# Substitutions in an antibody Fv against an acyl-CoA thioesterase

Our target is an acyl-CoA thioesterase from Legionellaceae: MLVNKFLATESAATFRVYVEDTDLMGIVYHSNYLYFFERARTEMFRNAGLSLTMMAKHGTHFAIHEVQLKYHAPARLDDLLTIKTSCENIRASTLVFNQFIHNESGNLLCEAIVRVVCVNNELKPKRLPKEFIGGN

Our starting antibody Fv, numbered sequentially along each chain, is: VH: QITLKESGPTLVKPTQTLTLTCTFSGFSLTTDSIRISWIRQPPGKALEWLALIRGFGQKFNNPSLKSRLTVTKDTSKNQVVLTMTNMDPVDTATYYCARLDFITNKEYWGQGTLVTVSS VL: DIQMTQSPSSLSTSVGDRVTITCRASQGVNILLAWYQQKPGKAPKLLIYEGTKLDSGVASRFSGSGSGTDFTFTISSLQPEDVATYFCQQHLQVPYTFGQGTKLEIK

The predicted pose of the binder on its target:
């Protein structure tokens, strides 16, 4: 029985910027935003009662098809970042994540559109589990 | 300036269908971060969330009212329409539409419209 | 559905007093919790979003704290214009449920 509807869930996750996330100038290196976005997506699954490990045991994986990033302002060492995530289903095997990073002042720092494809153990597209389709 | 206004009948007989229109200005409902929600409040009681529609057209209804609610949008008219079937006196409430921006966290509410359901 | 329980349901106190209202969620909502003020005949007004963040233009005497299931709304020094009903709302998942409200009055 499906208890949670993933598409009906919006998510927030918070992460502190550490030295390891930054370049020499104390600014988050442009590619490291992908780590923050990925962690936020993982927490969104977890909040919906879906663990990546459990889904993998049942032959369900997600492969990144495309990432679009837009940089508005730098994140800096010691910033506390809030990553907000929403998701929509656009095809039987495809999810699109819309993600936004704000600092403590509420300023938008970075946003991403992440297209993922649901795949099997052989990395071939498969239908999304019914947990993602919810209300049918 | 962003504004929203609810319009529709103020008196409805039991079993009739209620149709309310939210007319807005100052933005387009074509951006994924924007949600238009319908909320109601019976006199002297708590607020109840009814439904929402996202900028890309995804719709979500309160499961307690599931088959009774339909939400549609007309982006060319800057309108969102709520249809609620089989009205009953317990549905007497002030109905609000509200805009939430998921990115900015800004909210804008209409003034509300009181709908009375009675014989 | 996530149930939101506010406490107290009503409160009467004096100008200048500290006011505390709590909201408890039946399951974790992370930081996705908002607080609203509603005066008679008016639409709700957002005061606090994401548990702790003040909406723009909101007086600094208002604050929010908490995450997960337990949230607190505080007015540090009650003013006459703060007479209203206060609601919490979770923004994690549909239906976005409200608390039952707390009616605040001045003695």

Every structure and outcome here is a prediction, and none rests on a binding measurement.

## Heavy R35H

We begin in CDR-H1, where heavy Arg35 forms a salt bridge with target Glu10, and substitute histidine.

This design is predicted to bind far worse, so the starting Fv remains our best so far, the incumbent. No reliable pose emerges, but histidine is shorter and mostly neutral, and probably cannot sustain the salt bridge.

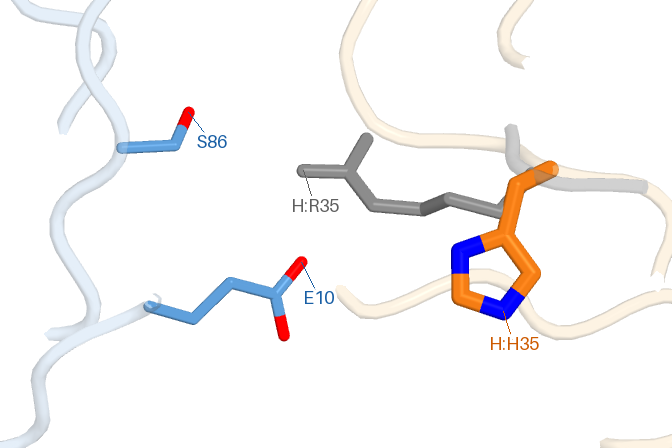
Heavy R35H beside target Glu10 and Ser86, with the old side chain gray, the new one orange and target residues blue. The close-ups each come from a single predicted structure, whose polar contacts are dashed; the description keeps to bonds found in a majority of the models.

## Light L32F

Over in CDR-L1, light Leu32 rests against target Ser11 and Ala12. Here it becomes phenylalanine.

The modelled interaction gets much stronger, and L32F enters the incumbent. The ring keeps both contacts and also reaches target Glu10. Elsewhere, light Gln93 gains a hydrogen bond to target Thr9, while heavy Asn105 loses one to target Lys84. A broad, flat side chain plausibly fits this stretch better than branched leucine.

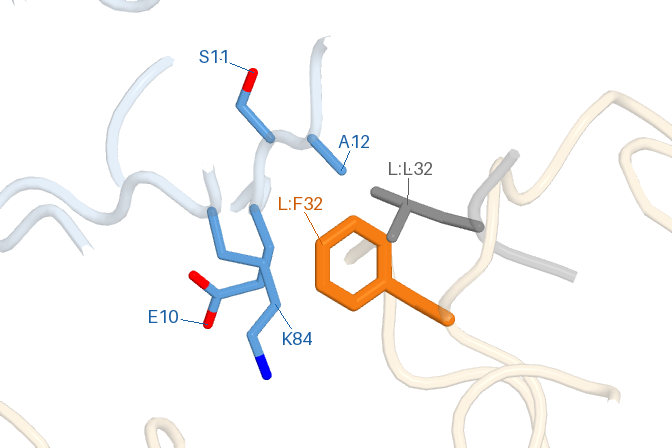
Light L32F with target Glu10, Ser11, Ala12 and Lys84.

## Light I31D

Next door, light Ile31 touches target Ala12. What happens with aspartate?

The substitution is predicted to be harmful, and we keep isoleucine. Aspartate finds no lasting contact, and light Asn30 loses its hydrogen bond to the target Ala12 backbone. The heavy chain both gains and loses contacts, but the likeliest cause is local: a charged group replaces useful nonpolar packing.

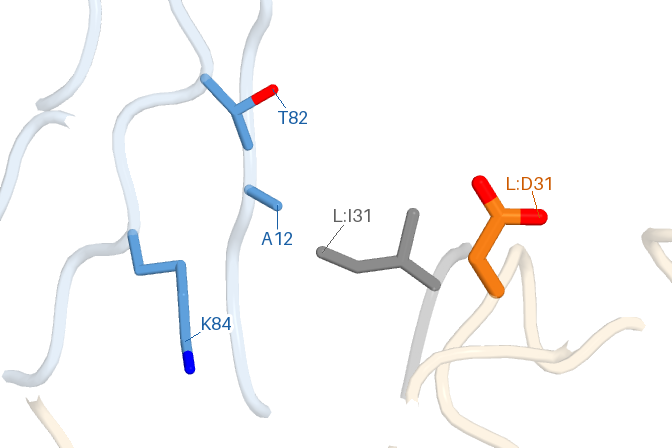
Light I31D with target Ala12, Thr82 and Lys84.

## Light F32Y

Light Phe32 lies across target Glu10, Ser11 and Ala12. Tyrosine adds a hydroxyl to that ring.

Predicted binding is far worse, so the incumbent stands. The complex cannot be modelled with confidence, which leaves us no contacts to inspect. Perhaps the ring's tip has no room for a hydroxyl, or no partner for one.

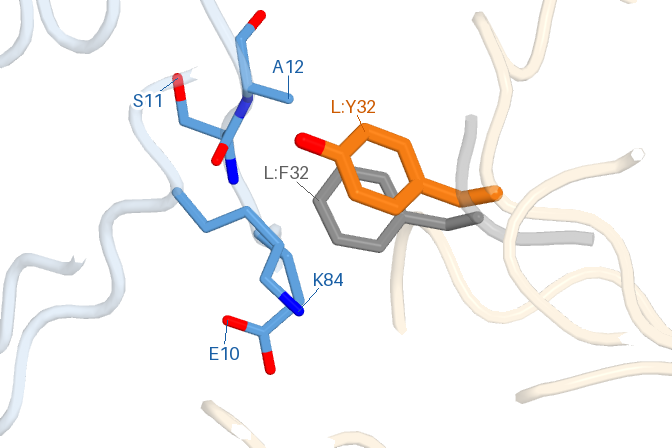
Light F32Y laid onto the earlier design's pose, with target Glu10, Ser11, Ala12 and Lys84.

## Light F32N

Now we exchange the same ring, which covers target Glu10 through Ala12, for a small, polar asparagine.

The substitution is predicted to be harmless, though with no clear gain we retain phenylalanine. Asparagine touches target Ala12 and hydrogen-bonds to its backbone, as light Asn30 ceases to. Among other shifts, heavy Asn105 bonds to target Lys84 and light Lys53 to target Thr82. Polar contacts seem able to make up for the ring's packing.

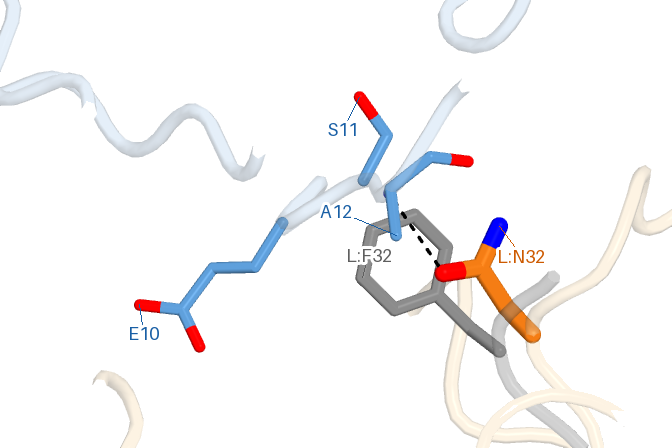
Light F32N with target Glu10, Ser11 and Ala12, the old binder laid onto the new pose.

## Heavy F56E

We move to CDR-H2. Heavy Phe56 lies against target Glu88, Ile90 and Val96, and its backbone hydrogen-bonds to that glutamate. We substitute another glutamate.

The modelled interaction is about as strong as before, and the incumbent is unchanged. The new residue still touches target Glu88, placing like charges together, while the hydrophobic contacts disappear. We can infer that the ring contributes little overall.

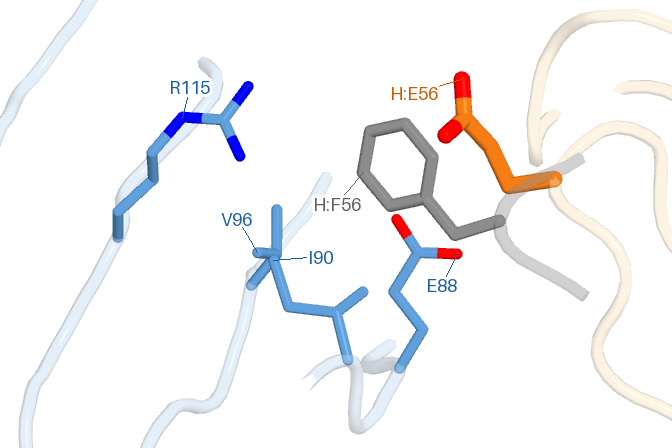
Heavy F56E with target Glu88, Ile90, Val96 and Arg115.

## Heavy F102K

In CDR-H3, heavy Phe102 nestles among target Glu10, Lys84, Thr85, Ser86 and Phe100, with a backbone hydrogen bond to Lys84. This design puts lysine there.

It is predicted to bind much worse and is set aside. Of those contacts, only the backbone bond survives. A flexible, charged chain probably cannot fill the ring's space, and target Lys84 may repel it.

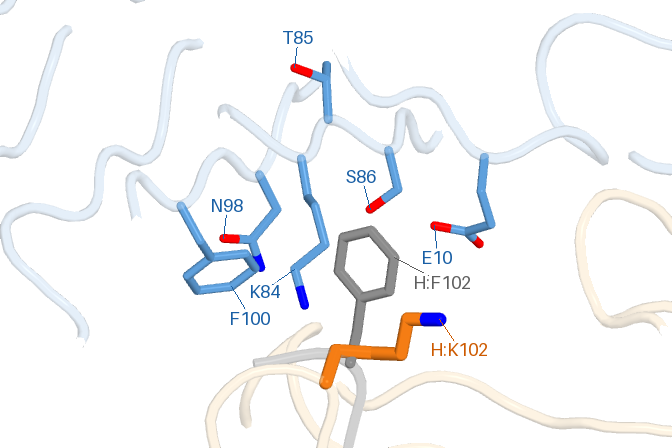
Heavy F102K with target Glu10, Lys84, Thr85, Ser86, Asn98 and Phe100.

## Light E50W

Light Glu50, in CDR-L2, makes a salt bridge with target Lys84. Suppose it becomes tryptophan.

The modelled interaction gets far weaker, and glutamate stays. We have no trustworthy pose to read. Losing the charge pair and adding bulk are both plausible causes, and this design cannot separate them.

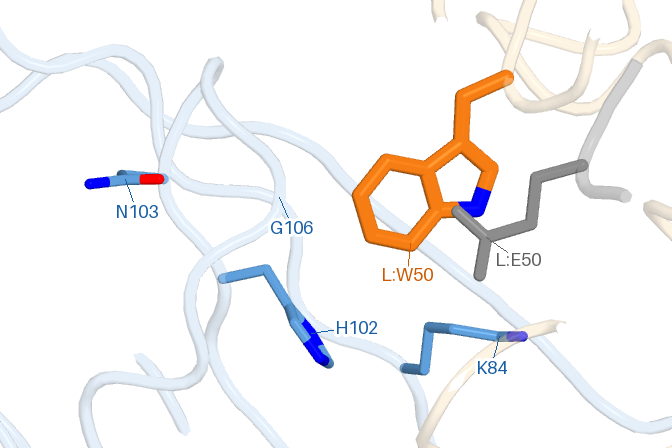
Light E50W with target Lys84, His102, Asn103 and Gly106.

## Light F32I

We return to light Phe32 and its contacts with target Glu10, Ser11 and Ala12, this time substituting isoleucine.

The change is predicted to be very harmful, so it is not carried forward. Isoleucine reaches only target Ala12. Among the wider effects, heavy Arg35 loses its hydrogen bond to target Ser86, and heavy Ile103 leaves target Leu108. Hydrophobicity alone seems insufficient: like leucine, isoleucine offers neither phenylalanine's flat face nor asparagine's hydrogen bond.

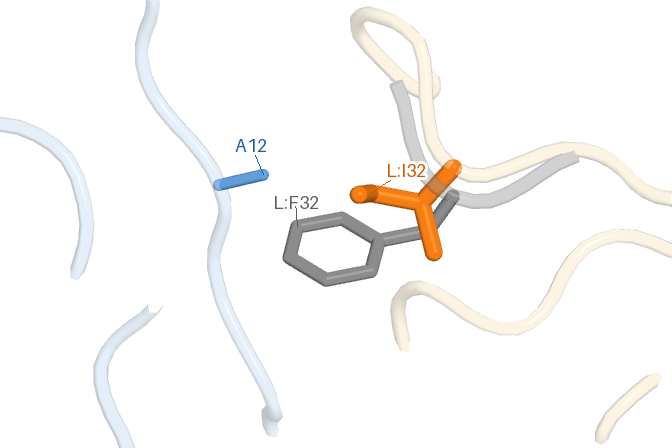
Light F32I with target Ala12, the old binder laid onto the new pose.

## Heavy N61K

Heavy Asn61, in CDR-H2, only grazes target Asn136. It becomes lysine.

Predicted binding is essentially unchanged, and we stay with the incumbent. The longer side chain does settle against target Asn136, but that is the last residue of the chain shown, and a contact with a potentially mobile end may be worth little.

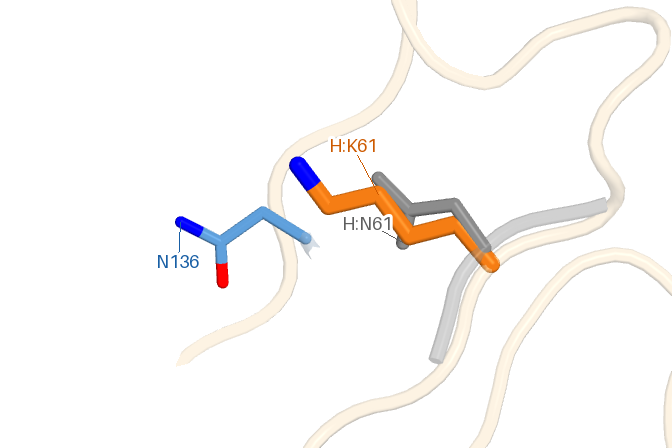
Heavy N61K with target Asn136.

## Heavy R35Q

In the incumbent, heavy Arg35 pairs with target Glu10 and also hydrogen-bonds to target Ser86. Here we try glutamine.

This design is predicted to bind far worse, and arginine remains. No dependable pose is available. Glutamine can form hydrogen bonds, so the result suggests that arginine's charge or reach is what matters.

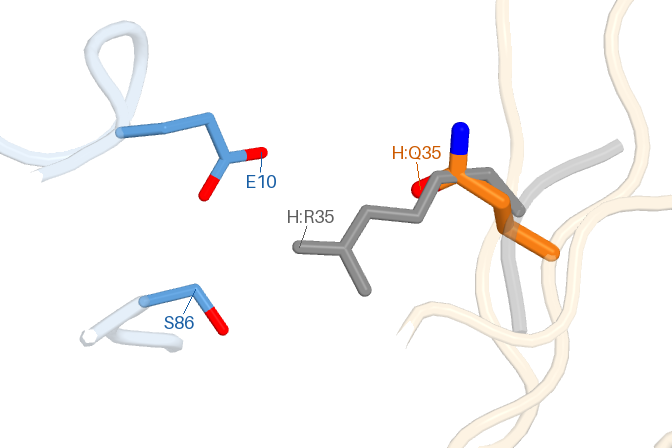
Heavy R35Q laid onto the earlier design's pose, with target Glu10 and Ser86.

## Heavy R54N

Heavy Arg54, in CDR-H2, hydrogen-bonds to target Ser86 and to the backbones of target Leu7 and Cys87, while leaning on target Glu88. We substitute asparagine.

The modelled interaction weakens greatly, and the incumbent holds. Asparagine bonds only to target Glu88, through that residue's backbone and side chain. Other contacts rearrange, including loss of the backbone bond between light Val94 and target Ala8. Arginine probably ties together two target segments that a short amide cannot span.

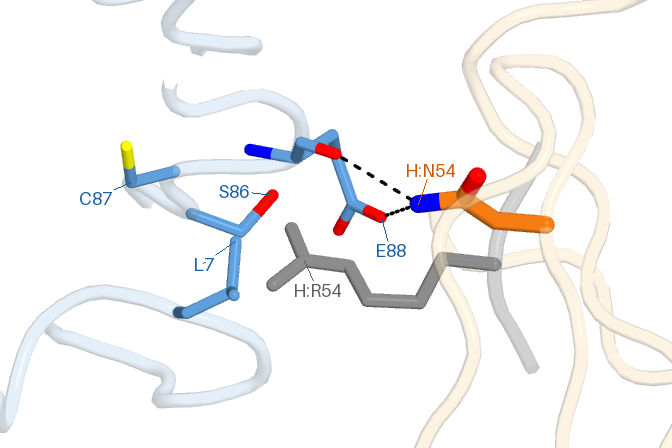
Heavy R54N with target Leu7, Ser86, Cys87 and Glu88.

## Heavy R35S

Next, serine takes the place of heavy Arg35, the partner of target Glu10 and Ser86.

The substitution is predicted to be severely harmful, and we leave it behind. The binder's placement is too uncertain to describe. Presumably a small, neutral hydroxyl cannot stand in for a long side chain that pairs with an acid.

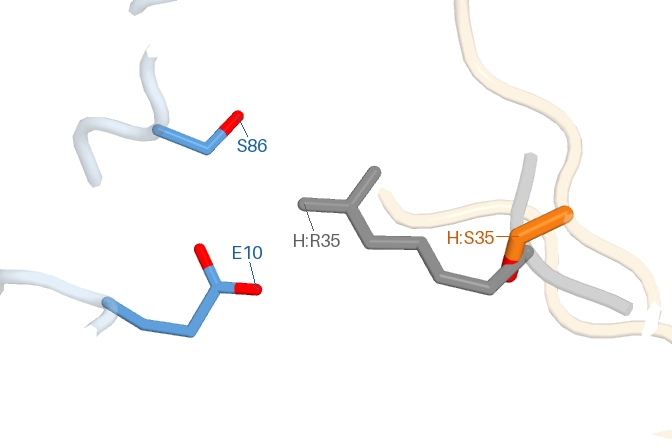
Heavy R35S laid onto the earlier design's pose, with target Glu10 and Ser86.

## Heavy F56S

Serine now replaces heavy Phe56, which sits against target Glu88, Ile90 and Val96 and makes a backbone hydrogen bond to the first of these.

The design is predicted to bind better, so F56S joins light L32F in the incumbent. Serine gives up the packing and hydrogen-bonds to target Glu88, while heavy Asp32 gains a bond to target Ser86. A small hydrogen-bond donor may suit this acidic neighbour better than either a ring or another acid.

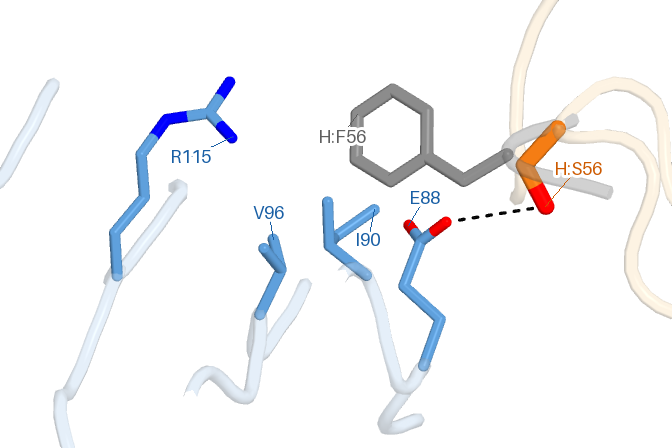
Heavy F56S with target Glu88, Ile90, Val96 and Arg115.

## Heavy R35H, alongside light L32F and heavy F56S

Heavy Arg35 still engages target Glu10 and Ser86. How does histidine fare in this background?

The modelled interaction again gets far weaker, and we keep arginine. This time we have a pose: histidine scarcely reaches target Glu10, and heavy Asp32 loses its hydrogen bonds to target Ser86 and Asn98. The salt bridge may therefore also help position the surrounding loop.

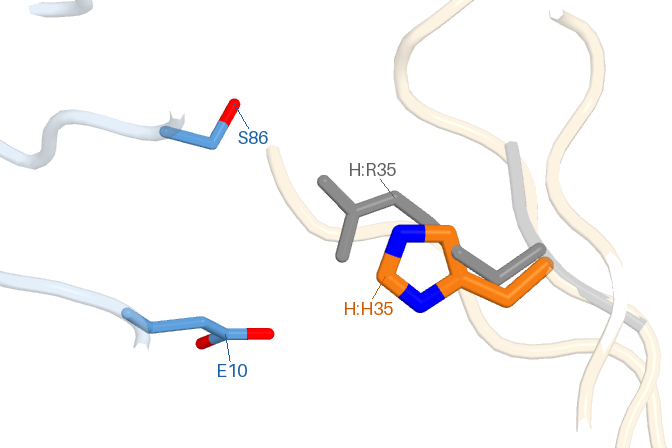
Heavy R35H with target Glu10 and Ser86.

## Heavy D32P

Heavy Asp32, in CDR-H1, hydrogen-bonds to target Ser86 and Asn98 and lies against the like-charged target Glu88. It becomes proline.

The substitution is predicted to be harmless, without displacing the incumbent. Proline merely brushes target Glu88 and Asn98, and heavy Arg35 loses its bond to target Ser86. Relief from charge repulsion may offset the missing hydrogen bonds.

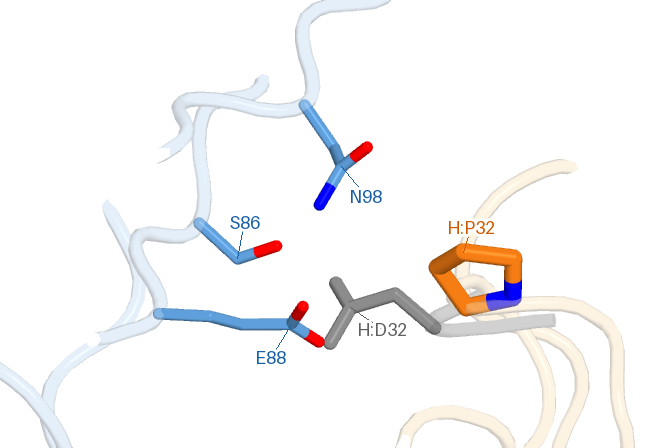
Heavy D32P with target Ser86, Glu88 and Asn98.

## Heavy I103N

In CDR-H3, heavy Ile103 contacts target Phe100 and Leu108, and its backbone hydrogen-bonds to target His102. We substitute asparagine.

The modelled interaction gets stronger, and this design becomes the incumbent. Asparagine preserves those contacts, adding a side-chain hydrogen bond to target His102 and a backbone one to target Lys84. Heavy Ser33 now meets target Phe100, although heavy Asp32 loses its hydrogen bonds. The likely benefit is a similarly sized side chain that adds polar bonding while keeping the packing.

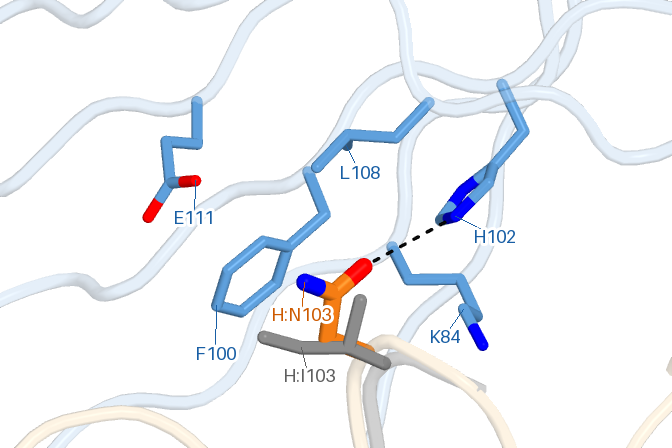
Heavy I103N with target Lys84, Phe100, His102, Leu108 and Glu111.

## Light L32F, heavy F56S and heavy I103N together

The best design of the series carries these three substitutions. Its interface is modelled with confidence, and it is predicted to bind far better than the starting Fv.

Its sequence is: VH: QITLKESGPTLVKPTQTLTLTCTFSGFSLTTDSIRISWIRQPPGKALEWLALIRGSGQKFNNPSLKSRLTVTKDTSKNQVVLTMTNMDPVDTATYYCARLDFNTNKEYWGQGTLVTVSS VL: DIQMTQSPSSLSTSVGDRVTITCRASQGVNIFLAWYQQKPGKAPKLLIYEGTKLDSGVASRFSGSGSGTDFTFTISSLQPEDVATYFCQQHLQVPYTFGQGTKLEIK

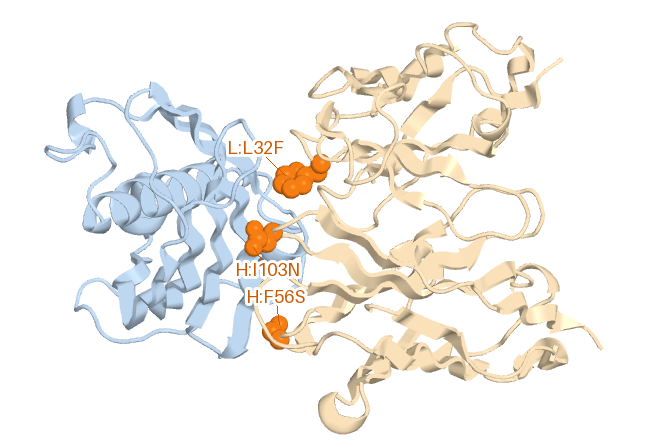
The whole final complex, with the target pale blue, the binder pale orange and side chains that differ from the start as orange spheres.

So what does this target want? The predictions favor long, positive side chains at heavy 35 and 54, where both arginines pair with target Glu10 in the final complex, and an acid at light 50 opposite target Lys84. They favor phenylalanine at heavy 102, packed against both of those target residues and the neighbouring strand surface.

Around that core, they favor phenylalanine at light 32, against target Glu10 to Ala12, with asparagine a comparable alternative, and nonpolar isoleucine at light 31. Compact hydrogen-bonding residues are preferred at heavy 56, facing target Glu88, and heavy 103, facing target His102. Heavy 32 and 61 appear more tolerant, though each sees only one substitution.

For predicted binding, avoid trading either arginine for a shorter, neutral residue, putting lysine at heavy 102 or aspartate at light 31, or replacing light Glu50 with a bulky ring. At light 32, avoid branched aliphatic side chains and even tyrosine, since exact fit there seems to matter more than chemical resemblance.